The target is YafP, a putative N-acetyltransferase from Phaeobacter.

Target sequence: MSDAAKGRLRAADPSDAAALARVFFRAIHIGAASAYDDAQRNAWCPAMPPTERFEDRLRDGRRTWVWVMPFNGEEQPVAFIDLQSKGDGLGHIDMLFCDPDVAGQGIASRLFTYLEQFARELRLTCLRVEASELAAPLFKSRGFVVLERQDIRRNNVTLHNYRMEKHL

The starting design, a 78-residue minibinder: MKKLSPEELEKVLERARKFLAAYDPEKLLTVEEVQEAAELVDILKPYAGEENPEIKEKVERLRKILNEYWDKIGYFGA

Computed backbone of the complex, before any changes:
Amino acid sequence: MSDAAKGRLRAADPSDAAALARVFFRAIHIGAASAYDDAQRNAWCPAMPPTERFEDRLRDGRRTWVWVMPFNGEEQPVAFIDLQSKGDGLGHIDMLFCDPDVAGQGIASRLFTYLEQFARELRLTCLRVEASELAAPLFKSRGFVVLERQDIRRNNVTLHNYRMEKHL
Amino acid sequence: MKKLSPEELEKVLERARKFLAAYDPEKLLTVEEVQEAAELVDILKPYAGEENPEIKEKVERLRKILNEYWDKIGYFGA
Repeated sequence: MSDAAKGRLRAADPSDAAALARVFFRAIHIGAASAYDDAQRNAWCPAMPPTERFEDRLRDGRRTWVWVMPFNGEEQPVAFIDLQSKGDGLGHIDMLFCDPDVAGQGIASRLFTYLEQFARELRLTCLRVEASELAAPLFKSRGFVVLERQDIRRNNVTLHNYRMEKHL
Repeated sequence: MKKLSPEELEKVLERARKFLAAYDPEKLLTVEEVQEAAELVDILKPYAGEENPEIKEKVERLRKILNEYWDKIGYFGA
């Protein structure tokens, strides 16, 4: 079991893309198994996303932060959060994922704390997110309110999330 | 990464051509179709340089389709 006290936060760069894709895949298929069944997780993440999807996201003007931890003498991203400015003071949290091997250690909360401070420095006035069952408790504890539950159909599978917001 | 022979590469490129010819942006992709597109990108991307403009173009279109799939799912966080 990894020790989160040995990790640190930094800004992501495009060379992190493969690690972010891996965290995304593992968080969904392993981490989300308690809340979403196999069919739901397969519809959410049918395959490992191409590394280029995360490279493009890391270059599109959003801000992304990673939590890195040492593995084999090298720091590896194990969690990440991102923030898009949408105009009119609105910030959108597009992704928050944590590798299941380090889940439950407060890493996601630390990533959000840093993102929130950054958002206030930018003078954003509202944050929004579409949170999974796993992420929604964190956002509630940080002052987000649920606006609605959303059901998304994919063939015979329904996925759900919670549209949430926080005024800064 | 294992090199494909020219014959193997052409077979994979033909799979990509067929996928893209059948693709309808108005239809919801199945899990199996997303998996096929992802596999094709993974196999073809090492060959997607300027020396192989068709492969480059096909890989770019497949990536766009995959991005649209994940963008339309529209939720996060685990």

The site on YafP includes a largely nonpolar stretch from W44 to P50, a charged helix bearing E52 and R53, and strands around M95, E130 and R154. The binder meets it mainly with its second and third helices and its C-terminal tail. Every structure and outcome here is a computed prediction, untested by experiment. Each design is made from, and compared with, the best so far, called the parent.

## Design 1: Y69F

The binder's Y69, in helix 3, rests on target P46 and hydrogen-bonds to the backbone of A43. Does Y69F favor binding or disfavor it? The prediction disfavors it, and the parent stays. No reliable pose emerges, but since only a hydroxyl is removed, its hydrogen bonding probably matters.

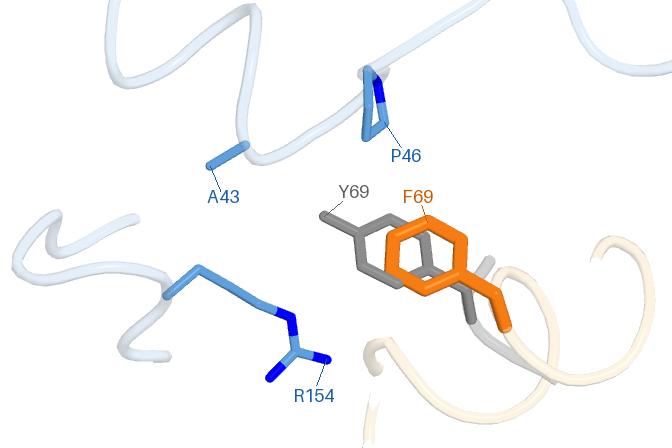
Y69F near target A43, P46 and R154, with the old side chain gray, the new one orange and target residues blue. Here and below, any dashes link polar atoms that lie close in one sampled model; some don't hold up in repeat predictions, and the text doesn't count them.

## Design 2: A38T and N67Y

The binder's A38, in helix 2, grazes target A47 and M48, while N67, in helix 3, touches and hydrogen-bonds to target R53. Will YafP be bound less tightly after A38T and N67Y? No, tighter binding is predicted, and both changes carry forward.

The binder shifts its position. T38 sits against target A47, and Y67 lies along target E52, R53 and D56, hydrogen-bonding to D56. Elsewhere, the binder gains contacts with target C45 and R154 but loses some with P50 and E52. Tyrosine may suit this charged helix by covering long side chains while offering a polar tip, though neither change can be credited alone.

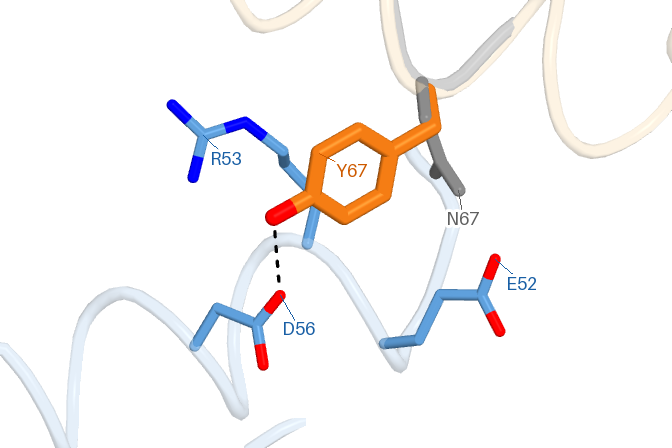
N67Y with target E52, R53 and D56, the old binder laid onto the new pose.

## Design 3: D71K

In helix 3, the binder's D71 forms a salt bridge with target R53. Is the D71K variant a stronger binder than the parent, or a weaker one? A stronger one, by prediction, and it becomes the parent.

K71 only brushes R53, while binder Y69 gains a hydrogen bond to target N155 and the G74 backbone gains one to target R154. The local contacts do not explain the improvement; the benefit may lie in those neighboring bonds.

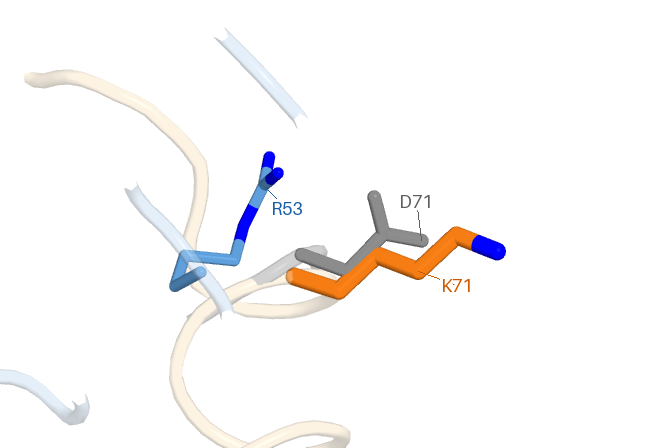
D71K beside target R53.

## Design 4: Y67I and G74E

The binder's Y67 covers target E52, R53 and D56, and G74, in the tail, bonds through its backbone to target R154. What's the verdict on Y67I with G74E? Unfavorable: binding is computed to weaken.

I67 reaches only E52. E74 forms salt bridges with target R53 and R57 but sits near the like-charged D94, and binder Y75 loses its hold on target F24 and M95. These costs plausibly outweigh the new salt bridges.

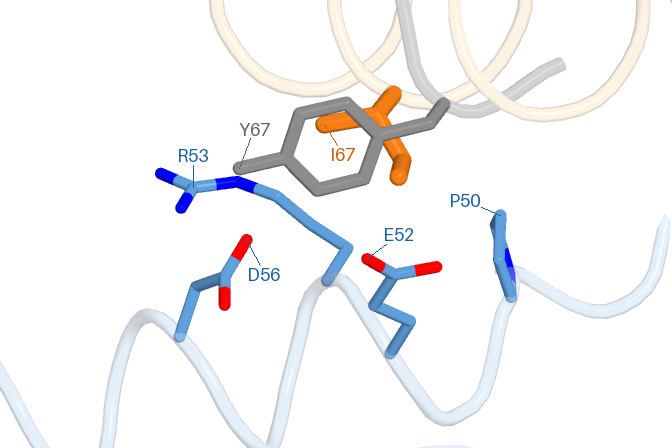
Y67I with target P50, E52, R53 and D56.

## Design 5: Y75F

In the parent's tail, Y75 lies against target F24 and M95. Might Y75F be expected to bind more poorly? No, predicted binding is similar, so the parent stays.

F75 additionally reaches target P49, R53, F54 and R57, but its neighbor F76 loses contact with target H160 and N161. Gain and loss may cancel, and the hydroxyl seems dispensable.

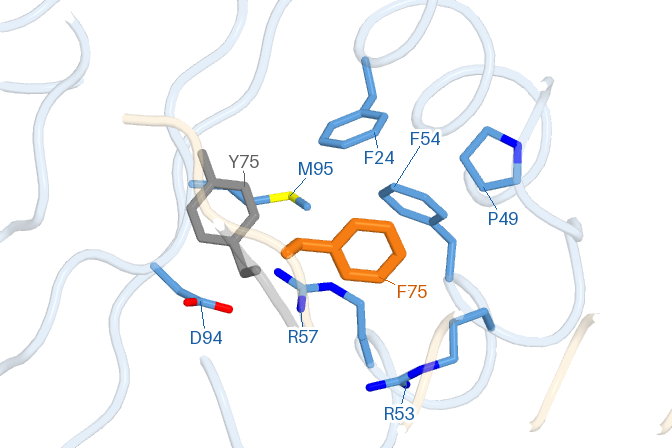
Y75F among target F24, P49, R53, F54, R57 and M95.

## Design 6: D42Q

The binder's D42, in helix 2, has no lasting contact with YafP. Does D42Q help modelled binding or hinder it? Neither, it seems, and the change is left behind.

Q42 just skims target M48, suggesting a peripheral position. The hydrogen bonds gained in design 3 disappear without evident cost, a reason for caution in crediting them.

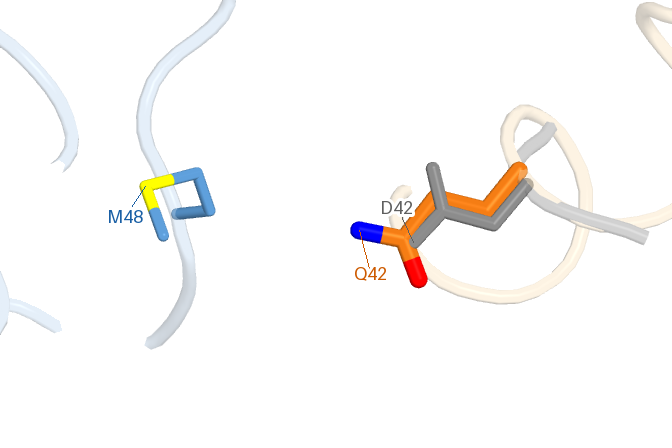
D42Q beside target M48.

## Design 7: V31N and Q35I

In helix 2, the binder's V31 leans on target N42 and N155, and Q35 hydrogen-bonds to the backbone of target P46. Will YafP be held less tightly after V31N and Q35I? Yes, much less tightly, the prediction says.

The binder cannot be placed with confidence. Losing a nonpolar contact or a hydrogen bond could each be responsible, and the pair does not tell us which.

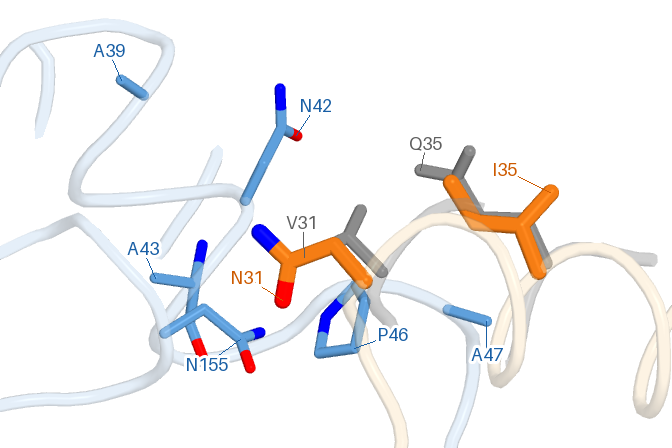
V31N and Q35I near target N42, P46 and N155.

## Design 8: K71W and F76S

The binder's K71 scarcely meets target R53, whereas F76, in the tail, nestles among target W44, I152, L159, H160 and N161. Do K71W and F76S make a stronger binder or a weaker one? A far weaker one is predicted.

There is no trustworthy pose to inspect. Small, polar serine probably cannot replace a ring on this largely nonpolar patch, although the bulky tryptophan may also interfere.

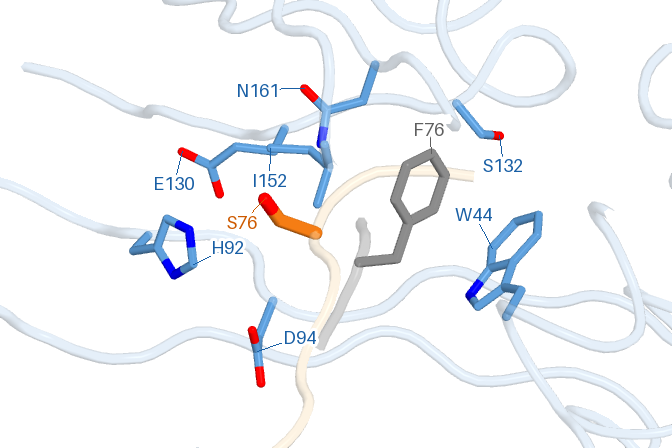
F76S laid onto the earlier design's pose, near target W44, I152 and N161.

## Design 9: F76A and A78L

The binder's F76 occupies that same patch. Its last residue, A78, touches target M95 and L96 and makes backbone hydrogen bonds with E130 and S132. What's the verdict on F76A with A78L? Strongly unfavorable: predicted binding is much weaker.

Both new residues make only glancing contacts, including with target D94 and E130, and the terminal hydrogen bonds are gone. Too little bulk at 76, too much at 78, or both may unseat the tail.

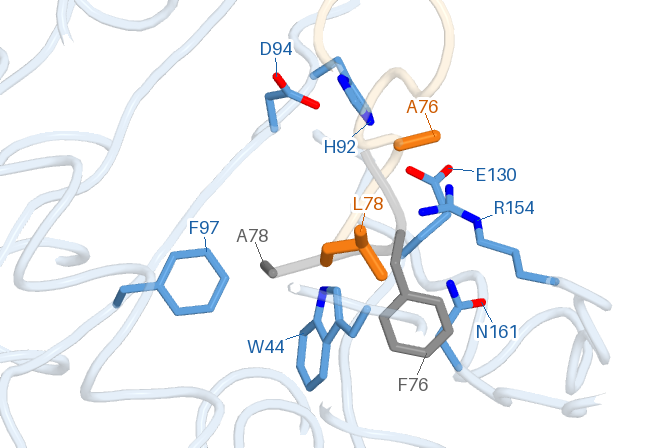
F76A and A78L near target W44, D94, F97 and E130.

## Design 10: F76I

Besides covering the patch around target W44, the binder's F76 bonds through its backbone to target N161. Might F76I bind more poorly? Yes, poorer binding is expected.

I76 still meets target W44, I152, L159 and N161, but trades H160 for R154 and moves its backbone bond to W44. Hydrophobicity alone seems insufficient; perhaps isoleucine's branch next to the backbone fits awkwardly.

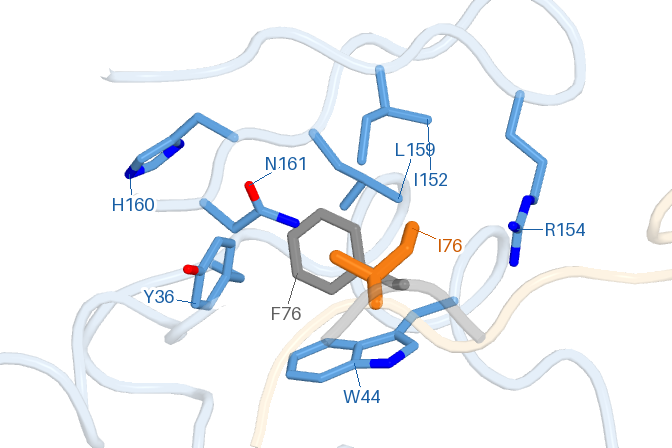
F76I among target W44, I152, R154, L159, H160 and N161.

## Design 11: I73M and Y75F

The binder's I73, ending helix 3, rests on target R154, and Y75 on target F24 and M95. Does I73M with Y75F favor binding or disfavor it? Neither, as computed, and the parent stays.

M73 adds contact with target W44 and a backbone bond to R154. F75 now lies against W44 instead, and binder F76 loses its H160 contact and N161 bond. This looks like an even exchange.

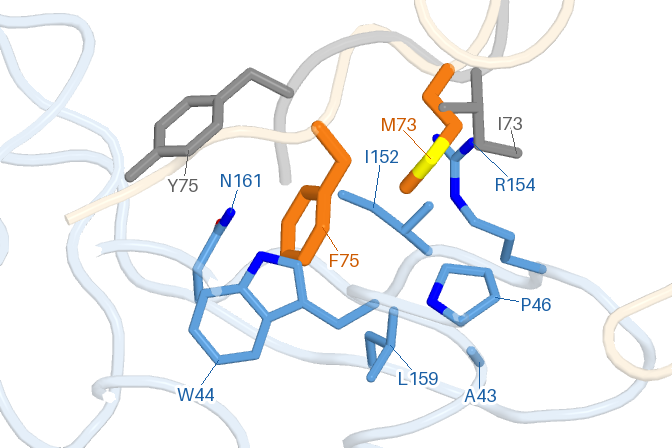
I73M and Y75F near target W44, R154 and N161.

## Design 12: Y75F and F76L

The binder's Y75 still faces target F24 and M95, and F76 the patch around target W44. Will YafP be bound less tightly after Y75F and F76L? No, more tightly in the prediction, and this becomes the parent.

F75 sits among target F24, P49, R53, F54, R57 and M95. L76 contacts target W44, I152 and R154, with a backbone bond to W44. Binder G77 gains backbone bonds with target M95 and L96, while A78 lets go of M95 and E130. Since Y75F alone is neutral, F76L appears to tip the balance, at least alongside F75. Leucine, smaller than phenylalanine and branched farther out than isoleucine, may let the tail settle against the target's strand.

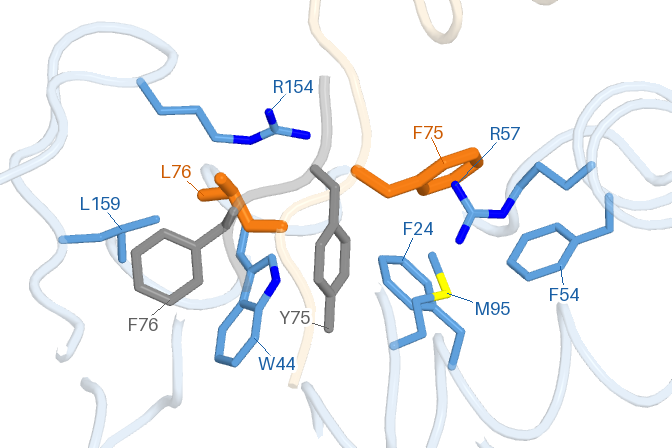
Y75F and F76L with target F24, W44, F54, M95 and R154.

## Design 13: T38L and F75V

The binder's T38 touches target A47, and F75 fills the pocket by target F24 and F54. With T38L and F75V, is the binder stronger or weaker? Much weaker, according to the prediction.

No dependable pose results. Valine may be too short for the pocket, or leucine too large beside A47; the effects cannot be separated.

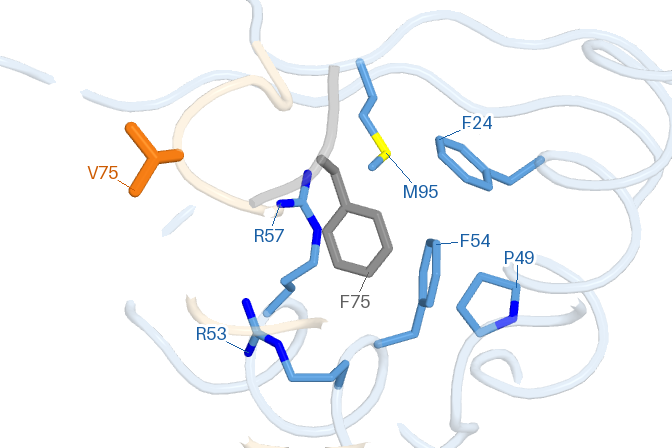
F75V laid onto the earlier design's pose, among target F24, P49, R53, F54, R57 and M95.

## Design 14: R63K and W70D

In helix 3, the binder's R63 forms a salt bridge with target E52, and W70 spreads across target C45, P46, P49, P50 and R53. What's the verdict on R63K with W70D? Very unfavorable, with a large predicted loss of binding.

The binder's placement is uncertain. Lysine keeps the positive charge, so the likelier cause, though not isolated here, is putting a small acid against a proline-rich surface.

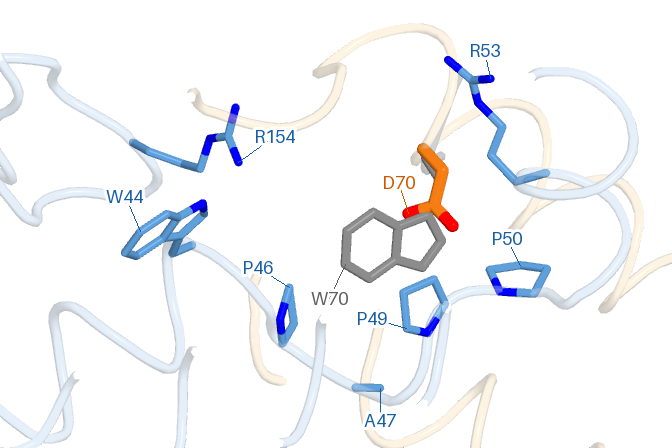
W70D near target P46, P49, P50 and R53.

## Design 15: A78F

The binder's terminal A78 hydrogen-bonds through its backbone to target S132. Might A78F bind more poorly? Yes, far poorer binding is expected.

F78 reaches target L96, F97 and L134, but the S132 bonds vanish, as do those from binder G77 to target M95 and L96. The ring apparently displaces the tail, consistent with the leucine in design 9.

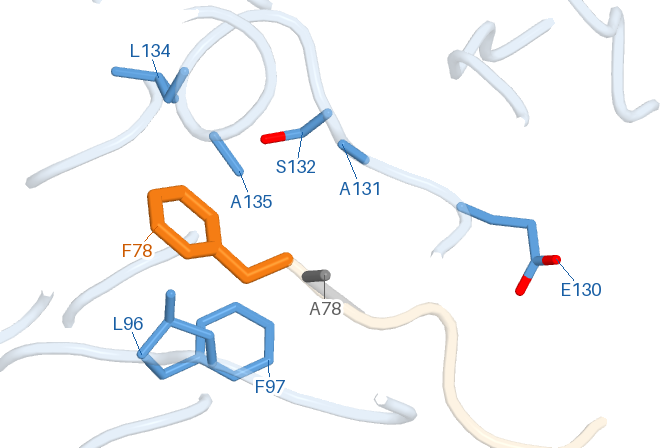
A78F with target L96, F97, S132 and L134.

## Design 16: W70V

The binder's W70 covers the target's proline-rich loop and R53. Does W70V favor binding or disfavor it? It heavily disfavors predicted binding, and the parent stays.

No convincing pose is found. Valine is nonpolar too, so the loss suggests that this surface needs tryptophan's broad, flat ring.

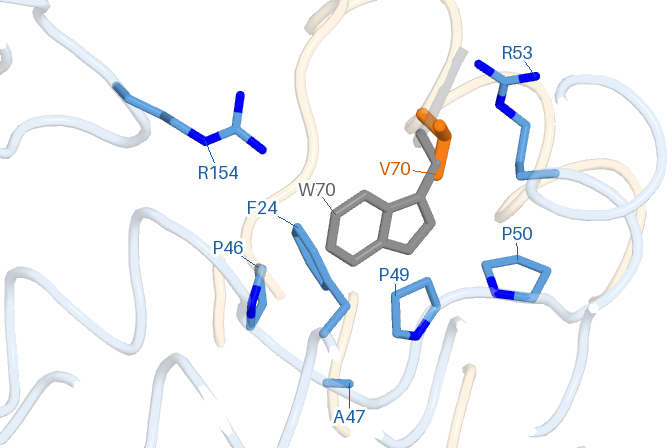
W70V laid onto the earlier design's pose, near target P46, P49, P50 and R53.

## What YafP asks of a binder

The best overall is design 12, which carries A38T, N67Y, D71K, Y75F and F76L. It is predicted to bind far better than the start, with a confidently modelled interface.

Final sequence: MKKLSPEELEKVLERARKFLAAYDPEKLLTVEEVQEATELVDILKPYAGEENPEIKEKVERLRKILYEYWKKIGFLGA

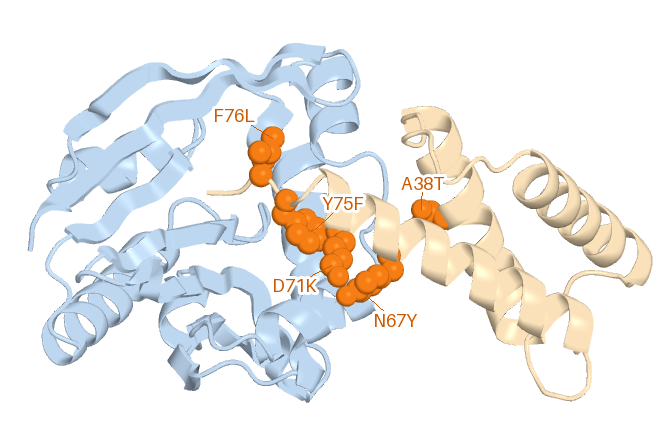
The final complex, with the target pale blue, the binder pale orange and side chains that differ from the start as orange spheres.

On the binder's third helix, the predictions favor tryptophan at 70 against the target's prolines, a hydrogen-bonding tyrosine at 69, and lysine over aspartate at 71. From paired changes only, they also support tyrosine at 67 along the charged helix, and V31, Q35 and T38 on helix 2.

In the tail, they favor an aromatic ring at 75 facing target F24 and M95, with phenylalanine there best paired with leucine at 76 against target W44. A small ending, G77 and A78, appears to let the backbone bond to target M95, L96 and S132. They argue against shrinking 70, placing isoleucine or very small residues at 76, and adding bulk at 78, where new side-chain contacts seem a poor trade for the tail's backbone hydrogen bonds.